The target is the sensory transduction regulator from Gimesia aquarii.

Target sequence: MNNNDINDWFDDHGLSSEVQSQFIPPSGHWQLNIGQFPVRIQTQESANRMRIVAYITGAEGISIAEYQLMMEANSHSALDARYAIDNGYIVSLFLHPFKELDLVQFMLGFYQVISCAETYGRDYTGGTLFYGASQETGNASAMEQGADSFLESLTSKIRNIRNN

Starting minibinder: QKFREFFRQMQSYYQELQKLKKEVEEEGDDDDEDEKELLQEIIEDGYKELKKMLDEFFDKMIKENQ

This is the structural model for those sequences.
Amino acid sequence: MNNNDINDWFDDHGLSSEVQSQFIPPSGHWQLNIGQFPVRIQTQESANRMRIVAYITGAEGISIAEYQLMMEANSHSALDARYAIDNGYIVSLFLHPFKELDLVQFMLGFYQVISCAETYGRDYTGGTLFYGASQETGNASAMEQGADSFLESLTSKIRNIRNN
Amino acid sequence: QKFREFFRQMQSYYQELQKLKKEVEEEGDDDDEDEKELLQEIIEDGYKELKKMLDEFFDKMIKENQ
Repeated sequence: MNNNDINDWFDDHGLSSEVQSQFIPPSGHWQLNIGQFPVRIQTQESANRMRIVAYITGAEGISIAEYQLMMEANSHSALDARYAIDNGYIVSLFLHPFKELDLVQFMLGFYQVISCAETYGRDYTGGTLFYGASQETGNASAMEQGADSFLESLTSKIRNIRNN
Repeated sequence: QKFREFFRQMQSYYQELQKLKKEVEEEGDDDDEDEKELLQEIIEDGYKELKKMLDEFFDKMIKENQ
């Protein structure tokens, strides 16, 4: 991806007037609010870097137990995002090499950052429930059914091609 | 909550597409070229569908947080 791809993404969602943006090539900066969270996207094309950051709360008075929960989630359920401290704030962030980033991974990273922010102070994206956890594979919610059906279709198509 | 479950599945689907893409790219020209082209088409269609689901979810989320 490049800076124009991020602009196009916001345009495609009708958000160009709501997003505060600055461009000093090769740098890019976008800011918007998602619910109560300020979210920033920051890029440096010449350094092949980008990040997505959600600002959660001030870092003053955060207990060791709270930091431990965030550190544990960083190893498991936070996936490609992570909790961190940035300039006196508890944040969640996603970091990726910019050229190698595709739009799907960018959107997944964006949502993982928001998931960290929304679950702060509660279950921290599920804590340690991703790797080595017992997964109940019951039927997905209505919101998840489309993805499961498509994954099954994908597997069937691959099997049919490879068996012929 | 609902976000988390949806994105876990989208992430799994993305990882499966990436895994298949690597497998197809690592297969030599000695493999069936017609099979390779069909698999590449399936991969491309999969990325398009995944993007569509993520776009639809983003639009819904923005509308609900007005």

Every structure and every effect on binding described here comes from computation rather than experiment.

## Variant 1: E16V and E23D

In the binder's first helix, Glu16 rests against target Leu151, and Glu23 forms a salt bridge with target Arg162. With E16V and E23D, predicted binding is essentially unchanged, so the starting sequence remains the working design. Val16 keeps the leucine contact, while the shorter Asp23 loses the salt bridge, which suggests that this charge pair is dispensable.

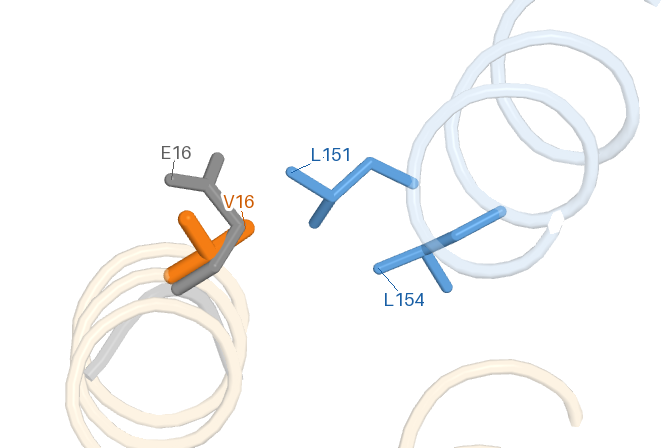
E16V beside target Leu151 and Leu154, with the old side chain gray, the new one orange and target residues blue. In every panel, a dashed line is a polar contact in that particular model; the description keeps to bonds found in a majority of the models.

## Variant 2: E49D

E49D shortens Glu49, a residue of the binder's second helix that only grazes target Phe150. The model says the interface is about as strong as before, and the mutation is set aside. Asp49 has no stable target contact, but there was probably little to lose.

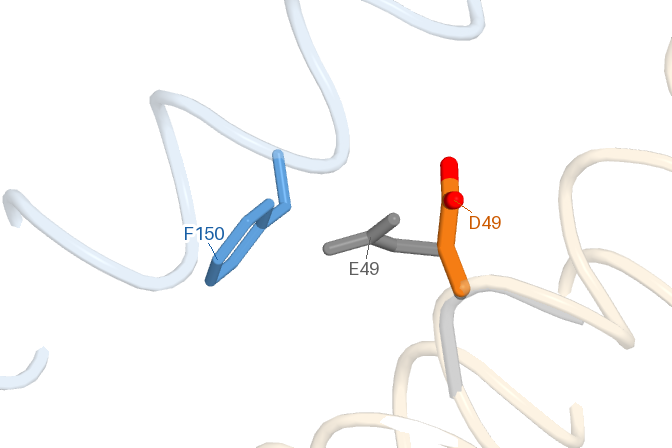
E49D beside target Phe150.

## Variant 3: Y13R

Binder Tyr13, in the first helix, lies against target Phe150, Leu151 and Leu154. When introduced into this binder, Y13R improves predicted binding, and it enters the working design.

Arg13 still touches target Phe150 and Leu151 and adds a salt bridge to target Asp148. Arginine probably suits this spot because its hydrocarbon stem can cover nonpolar surface while its charged tip reaches the neighboring acid. Meanwhile, binder Leu20 picks up target Leu154, and binder Glu27 replaces Glu23 as the partner of target Arg162.

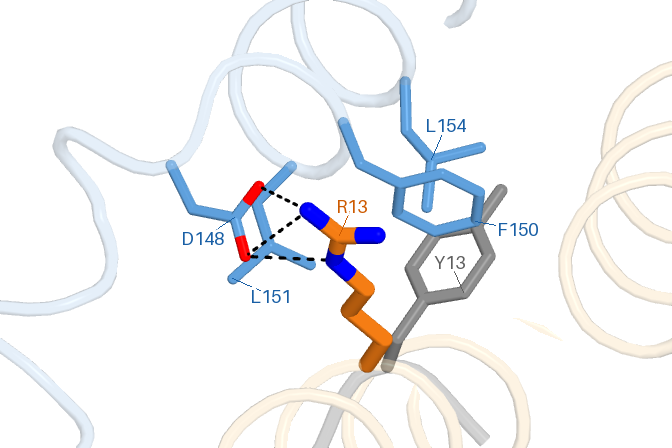
Y13R with target Asp148, Phe150, Leu151 and Leu154.

## Variant 4: D55V

Binder Asp55, in the second helix, touches target His13 and hydrogen-bonds to it. For D55V, the prediction is much weaker binding than the working design, and aspartate stays. The model cannot place this variant reliably, so there are no new contacts to read. Valine may fail because it gives up the hydrogen bond, is too short to reach other partners and is poorly suited to helices.

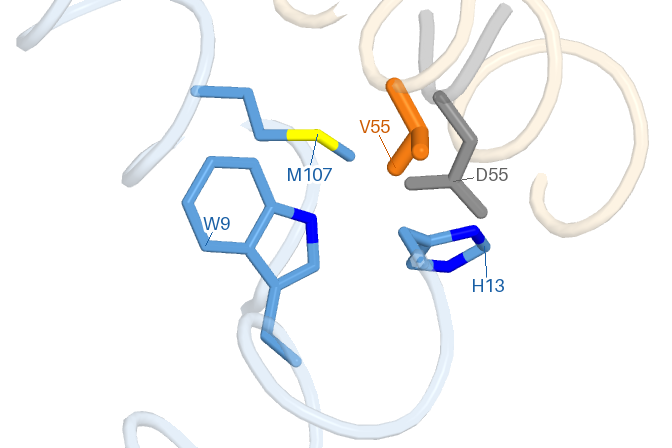
D55V with target Trp9, His13 and Met107.

## Variant 5: R8F, E27D and M53F

Binder Arg8, in the first helix, brushes target Thr125, and binder Met53, in the second, brushes target Phe150. Glu27, in the binder's loop, pairs with target Arg162. The model says R8F, E27D and M53F together weaken the interface, and they are dropped. No dependable bound structure emerges, so the loss cannot be traced to any one mutation.

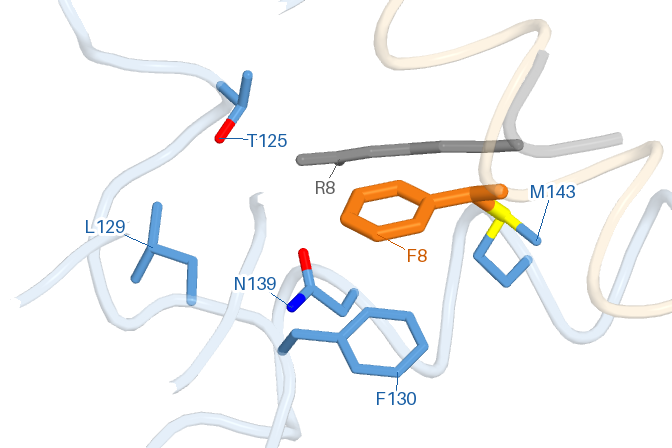
R8F near target Thr125, Leu129 and Phe130.

## Variant 6: F7L and D55Y

Phe7, in the binder's first helix, contacts target Leu79, Leu108, Tyr111 and Gln112, while binder Asp55 hydrogen-bonds to target His13. Introduced together, F7L and D55Y greatly improve predicted binding, and both join the working design.

Leu7 retains target Tyr111 and Gln112. Tyr55 spreads across target Trp9, Asp12, His13, Leu103 and Met107, with a hydrogen bond to Asp12. A broad ring with a polar tip plausibly offers what valine could not, although the effect of Tyr55 is not separated from that of Leu7. One poor substitution is thus no reason to abandon a position.

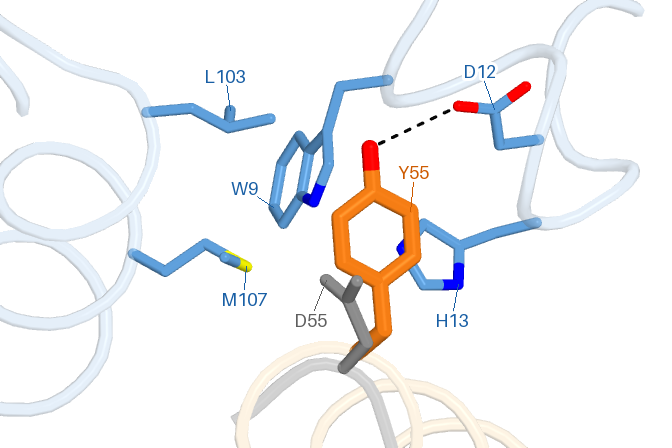
D55Y with target Trp9, Asp12, His13, Leu103 and Met107.

## Variant 7: R4K, R8T and E35Q

In the binder's first helix, Arg4 touches target Thr119 and pairs with target Asp123, and Arg8 now meets target Phe130. Binder Glu35, in the second helix, lies against target Ile161 and Arg162. With R4K, R8T and E35Q, predicted binding is weakened, and the working design stands.

Lys4 keeps the salt bridge, Thr8 hydrogen-bonds to target Thr128, and Gln35 to the backbone of target Ile161, while binder Phe3 leaves target Glu118. These contacts do not clearly explain the decline, but they show that added hydrogen bonds guarantee no gain.

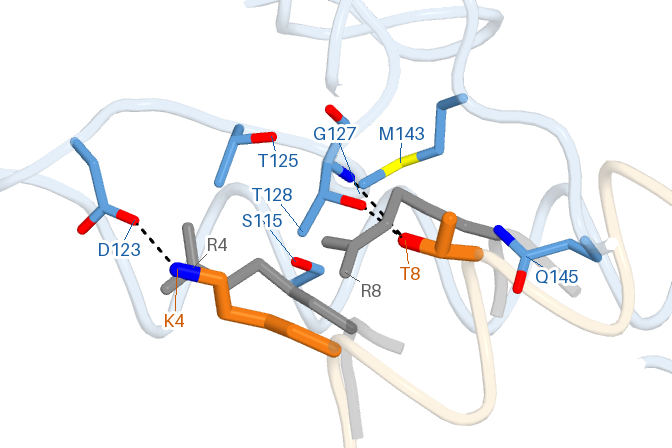
R4K and R8T near target Asp123, Thr125 and Thr128.

## Variant 8: E35Q, G46A and N65L

Along the binder's second helix, Glu35 contacts target Ile161 and Arg162, Gly46 skims target Phe150, and Asn65 sits against target Gly35. The model says E35Q, G46A and N65L strengthen the interface, and all three are carried forward.

Gln35 again hydrogen-bonds to the backbone of target Ile161, Ala46 lightly touches target Phe150 and Leu154, and Leu65 lies against target Glu118. Alanine and leucine favor helices more than glycine and asparagine do, so a steadier helix may contribute. No single mutation can take the credit, and E35Q has also appeared in a losing combination.

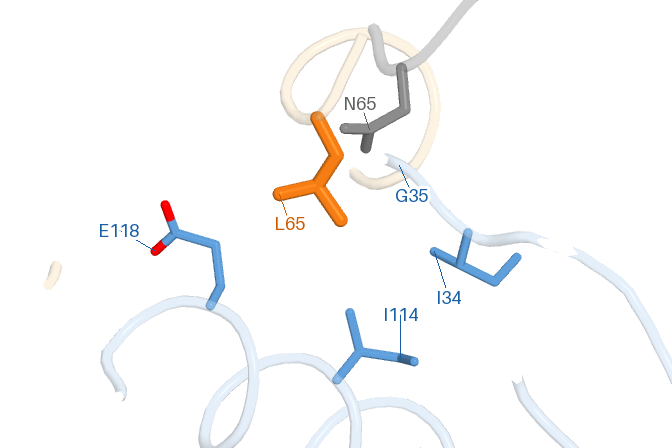
N65L near target Ile34, Gly35, Ile114 and Glu118, with the old binder overlaid on the new pose.

## Variant 9: L7D, Y55S and M61K

Binder Leu7 touches target Tyr111 and Gln112, and binder Tyr55 covers the patch around target Trp9. Met61, in the binder's second helix, meets target Phe110, Tyr111 and Ile114. Together, L7D, Y55S and M61K severely impair predicted binding and are discarded.

Each new residue finds a polar partner on the target: Asp7 bonds to Gln112, Ser55 to His13 and Lys61 to Glu118. These bonds probably cannot repay the lost hydrophobic packing and the cost of stripping water from charged groups.

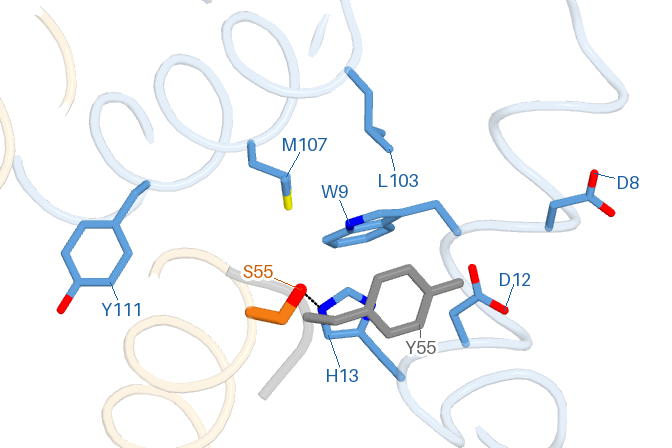
Y55S with target Trp9, Asp12, His13, Leu103 and Met107.

## Variant 10: R4M and D31Y

Binder Arg4 now hydrogen-bonds to target Tyr83, Thr119 and the backbone of Ser77, whereas Asp31, in the binder's loop, has no lasting target contact. For R4M with D31Y, predicted binding is about level with the working design, and neither is kept. Met4 settles against target Leu79, Ser115 and Thr125, and Tyr31 hydrogen-bonds to target Arg162. The new contacts may simply balance those lost.

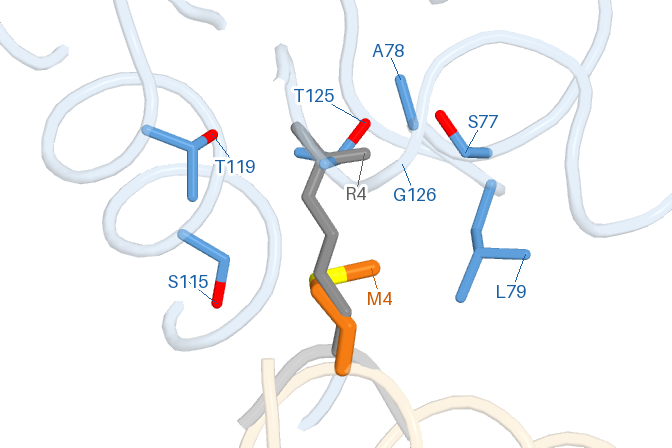
R4M near target Ser77, Leu79, Ser115 and Thr125.

## Variant 11: R4M, R8A and L39M

Binder Arg4 holds its hydrogen bonds around target Ser77, and binder Arg8 touches target Leu129. Leu39, in the binder's second helix, rests on target Ile158 and Ile161. The model says R4M, R8A and L39M leave interface strength much the same, so they are not adopted.

Met4 and Ala8 both reach target Leu79, among other residues, and Met39 keeps both isoleucines while adding target Arg162. Nonpolar contact appears able to stand in for the binder's two arginines.

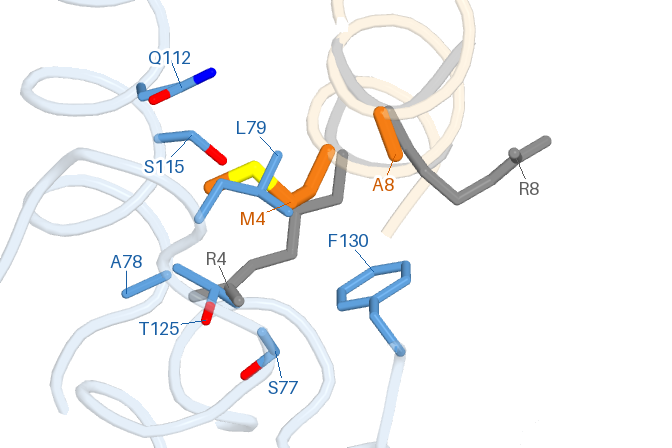
R4M and R8A near target Leu79, Gln112, Ser115 and Phe130.

## Variant 12: R4M

Here R4M comes alone, replacing the binder arginine that bonds to target Ser77, Tyr83 and Thr119. It has no appreciable effect on predicted binding, and Arg4 stays. Met4 again contacts target Leu79, Ser115 and Thr125. With no accompanying mutation to mask a loss, the result suggests that this hydrogen-bond network is worth about as much as methionine's packing.

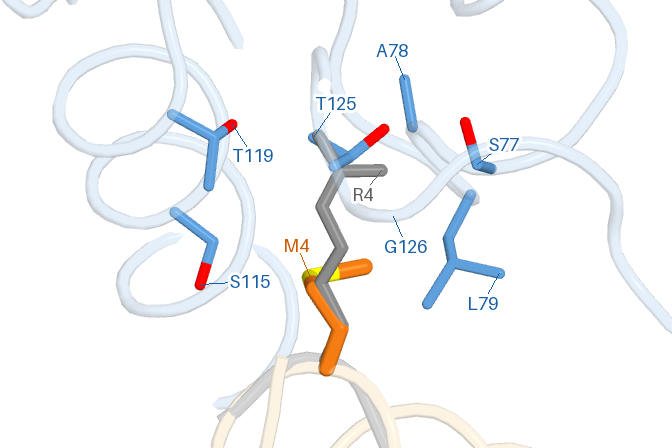
R4M with target Ser77, Leu79, Thr119 and Thr125.

## Variant 13: R8I and L50S

Binder Arg8 contacts target Leu129, and Leu50, in the binder's second helix, presses on target Val104. With R8I and L50S, predicted binding falls far below that of the working design, and both are rejected.

Ile8 meets target Phe130, while Ser50 loses target Val104 and only grazes target Phe150. Replacing a hydrophobic contact with a small polar side chain is the likelier cause, though neither mutation is tested alone.

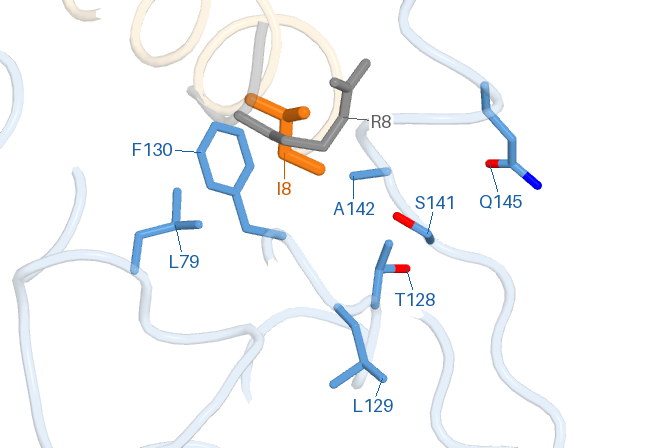
R8I near target Leu79, Thr128, Leu129 and Phe130.

## Variant 14: R8A

R8A removes most of the binder side chain that leans on target Leu129. The model says the interface holds about as well, and the working design is unchanged. Ala8 makes only glancing contact with target Leu79 and Phe130. Arg8 therefore seems to contribute little, which adds to the suspicion of L50S without proving isoleucine harmless here.

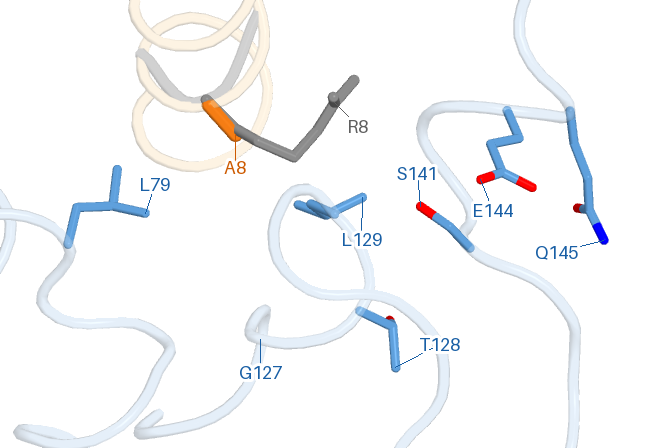
R8A near target Leu79, Thr128 and Leu129.

## Variant 15: L17I and D31Y

Leu17, in the binder's first helix, touches target Phe150 and Leu154, while binder Asp31 has no steady partner on the target. Introducing L17I and D31Y makes little difference to predicted binding, and neither is retained. Ile17 keeps only target Phe150, and Tyr31 lies against target Arg162 and hydrogen-bonds to it. The effects may both be small, or they may cancel.

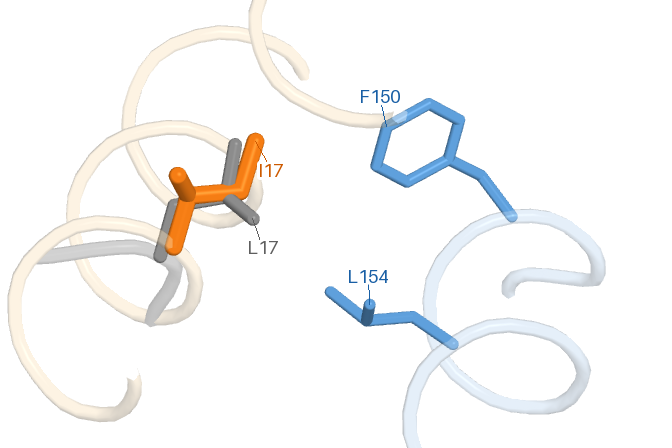
L17I beside target Phe150 and Leu154.

## Variant 16: L39M

Binder Leu39 sits against target Ile158 and Ile161. For L39M alone, predicted binding is effectively unchanged, so leucine remains. Met39 preserves both contacts and extends to target Arg162. Either hydrophobic side chain seems to cover this surface adequately.

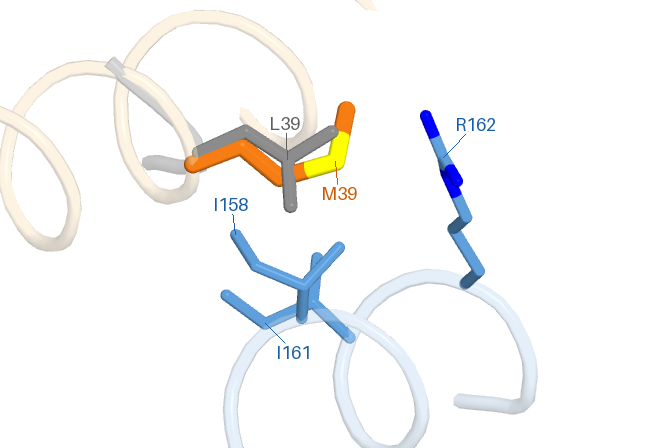
L39M with target Ile158, Ile161 and Arg162.

## Variant 17: L7Q

Binder Leu7 lies against target Tyr111 and Gln112. The model says L7Q sharply weakens the interface, and it is not kept.

Gln7 touches the same two residues, while binder Arg4 loses its packing against target Ser77 and its hydrogen bond to target Thr119. Glutamine is close to leucine in size, so polarity is the probable fault. That reading fits the tolerance of phenylalanine here and the poor showing of the variant containing L7D.

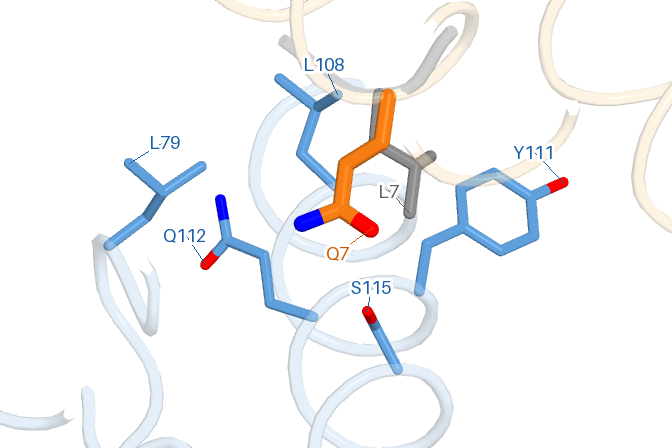
L7Q near target Leu79, Leu108, Tyr111 and Gln112.

## What the target wants from a binder

The best design is variant 8, which carries F7L, Y13R, E35Q, G46A, D55Y and N65L. It is predicted to bind far better than the starting design, and its interface is modelled with confidence.

Final sequence: QKFREFLRQMQSRYQELQKLKKEVEEEGDDDDEDQKELLQEIIEDAYKELKKMLYEFFDKMIKELQ

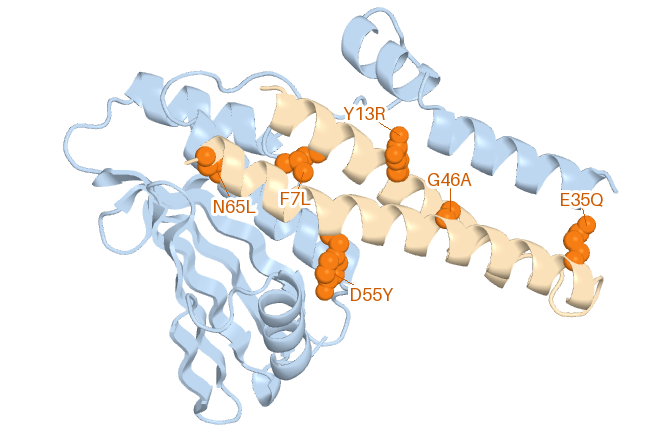
The final complex, with the target pale blue, the binder pale orange and side chains that differ from the start as orange spheres.

The predictions favor hydrophobic coverage of the target helix running through Val104, Met107 and Tyr111. Binder position 7 should be nonpolar, and leucine is probably needed at 50. Binder Leu54, Phe57, Phe58 and Met61 also line this surface, though none is tested alone. Along the target stretch from Phe150 to Ile161, binder Leu17, Leu20, Leu38, Leu39 and Ile42 supply further packing, and similar hydrophobic residues appear acceptable at 17 and 39.

Where nonpolar surface borders an acid, the favored designs use large side chains that both pack and bond: Arg13 beside target Asp148, and Tyr55 beside target Asp12. Binder Gln35, Ala46 and Leu65 are supported as a group. Binder positions 4, 8 and 49 offer some freedom, accepting methionine, alanine and aspartate respectively.

The predictions argue against polar residues at binder position 7, valine at 55 and, less certainly, serine at 50 or 55 and lysine at 61. Above all, they favor preserving the central hydrophobic contacts over trading them for new hydrogen bonds or salt bridges.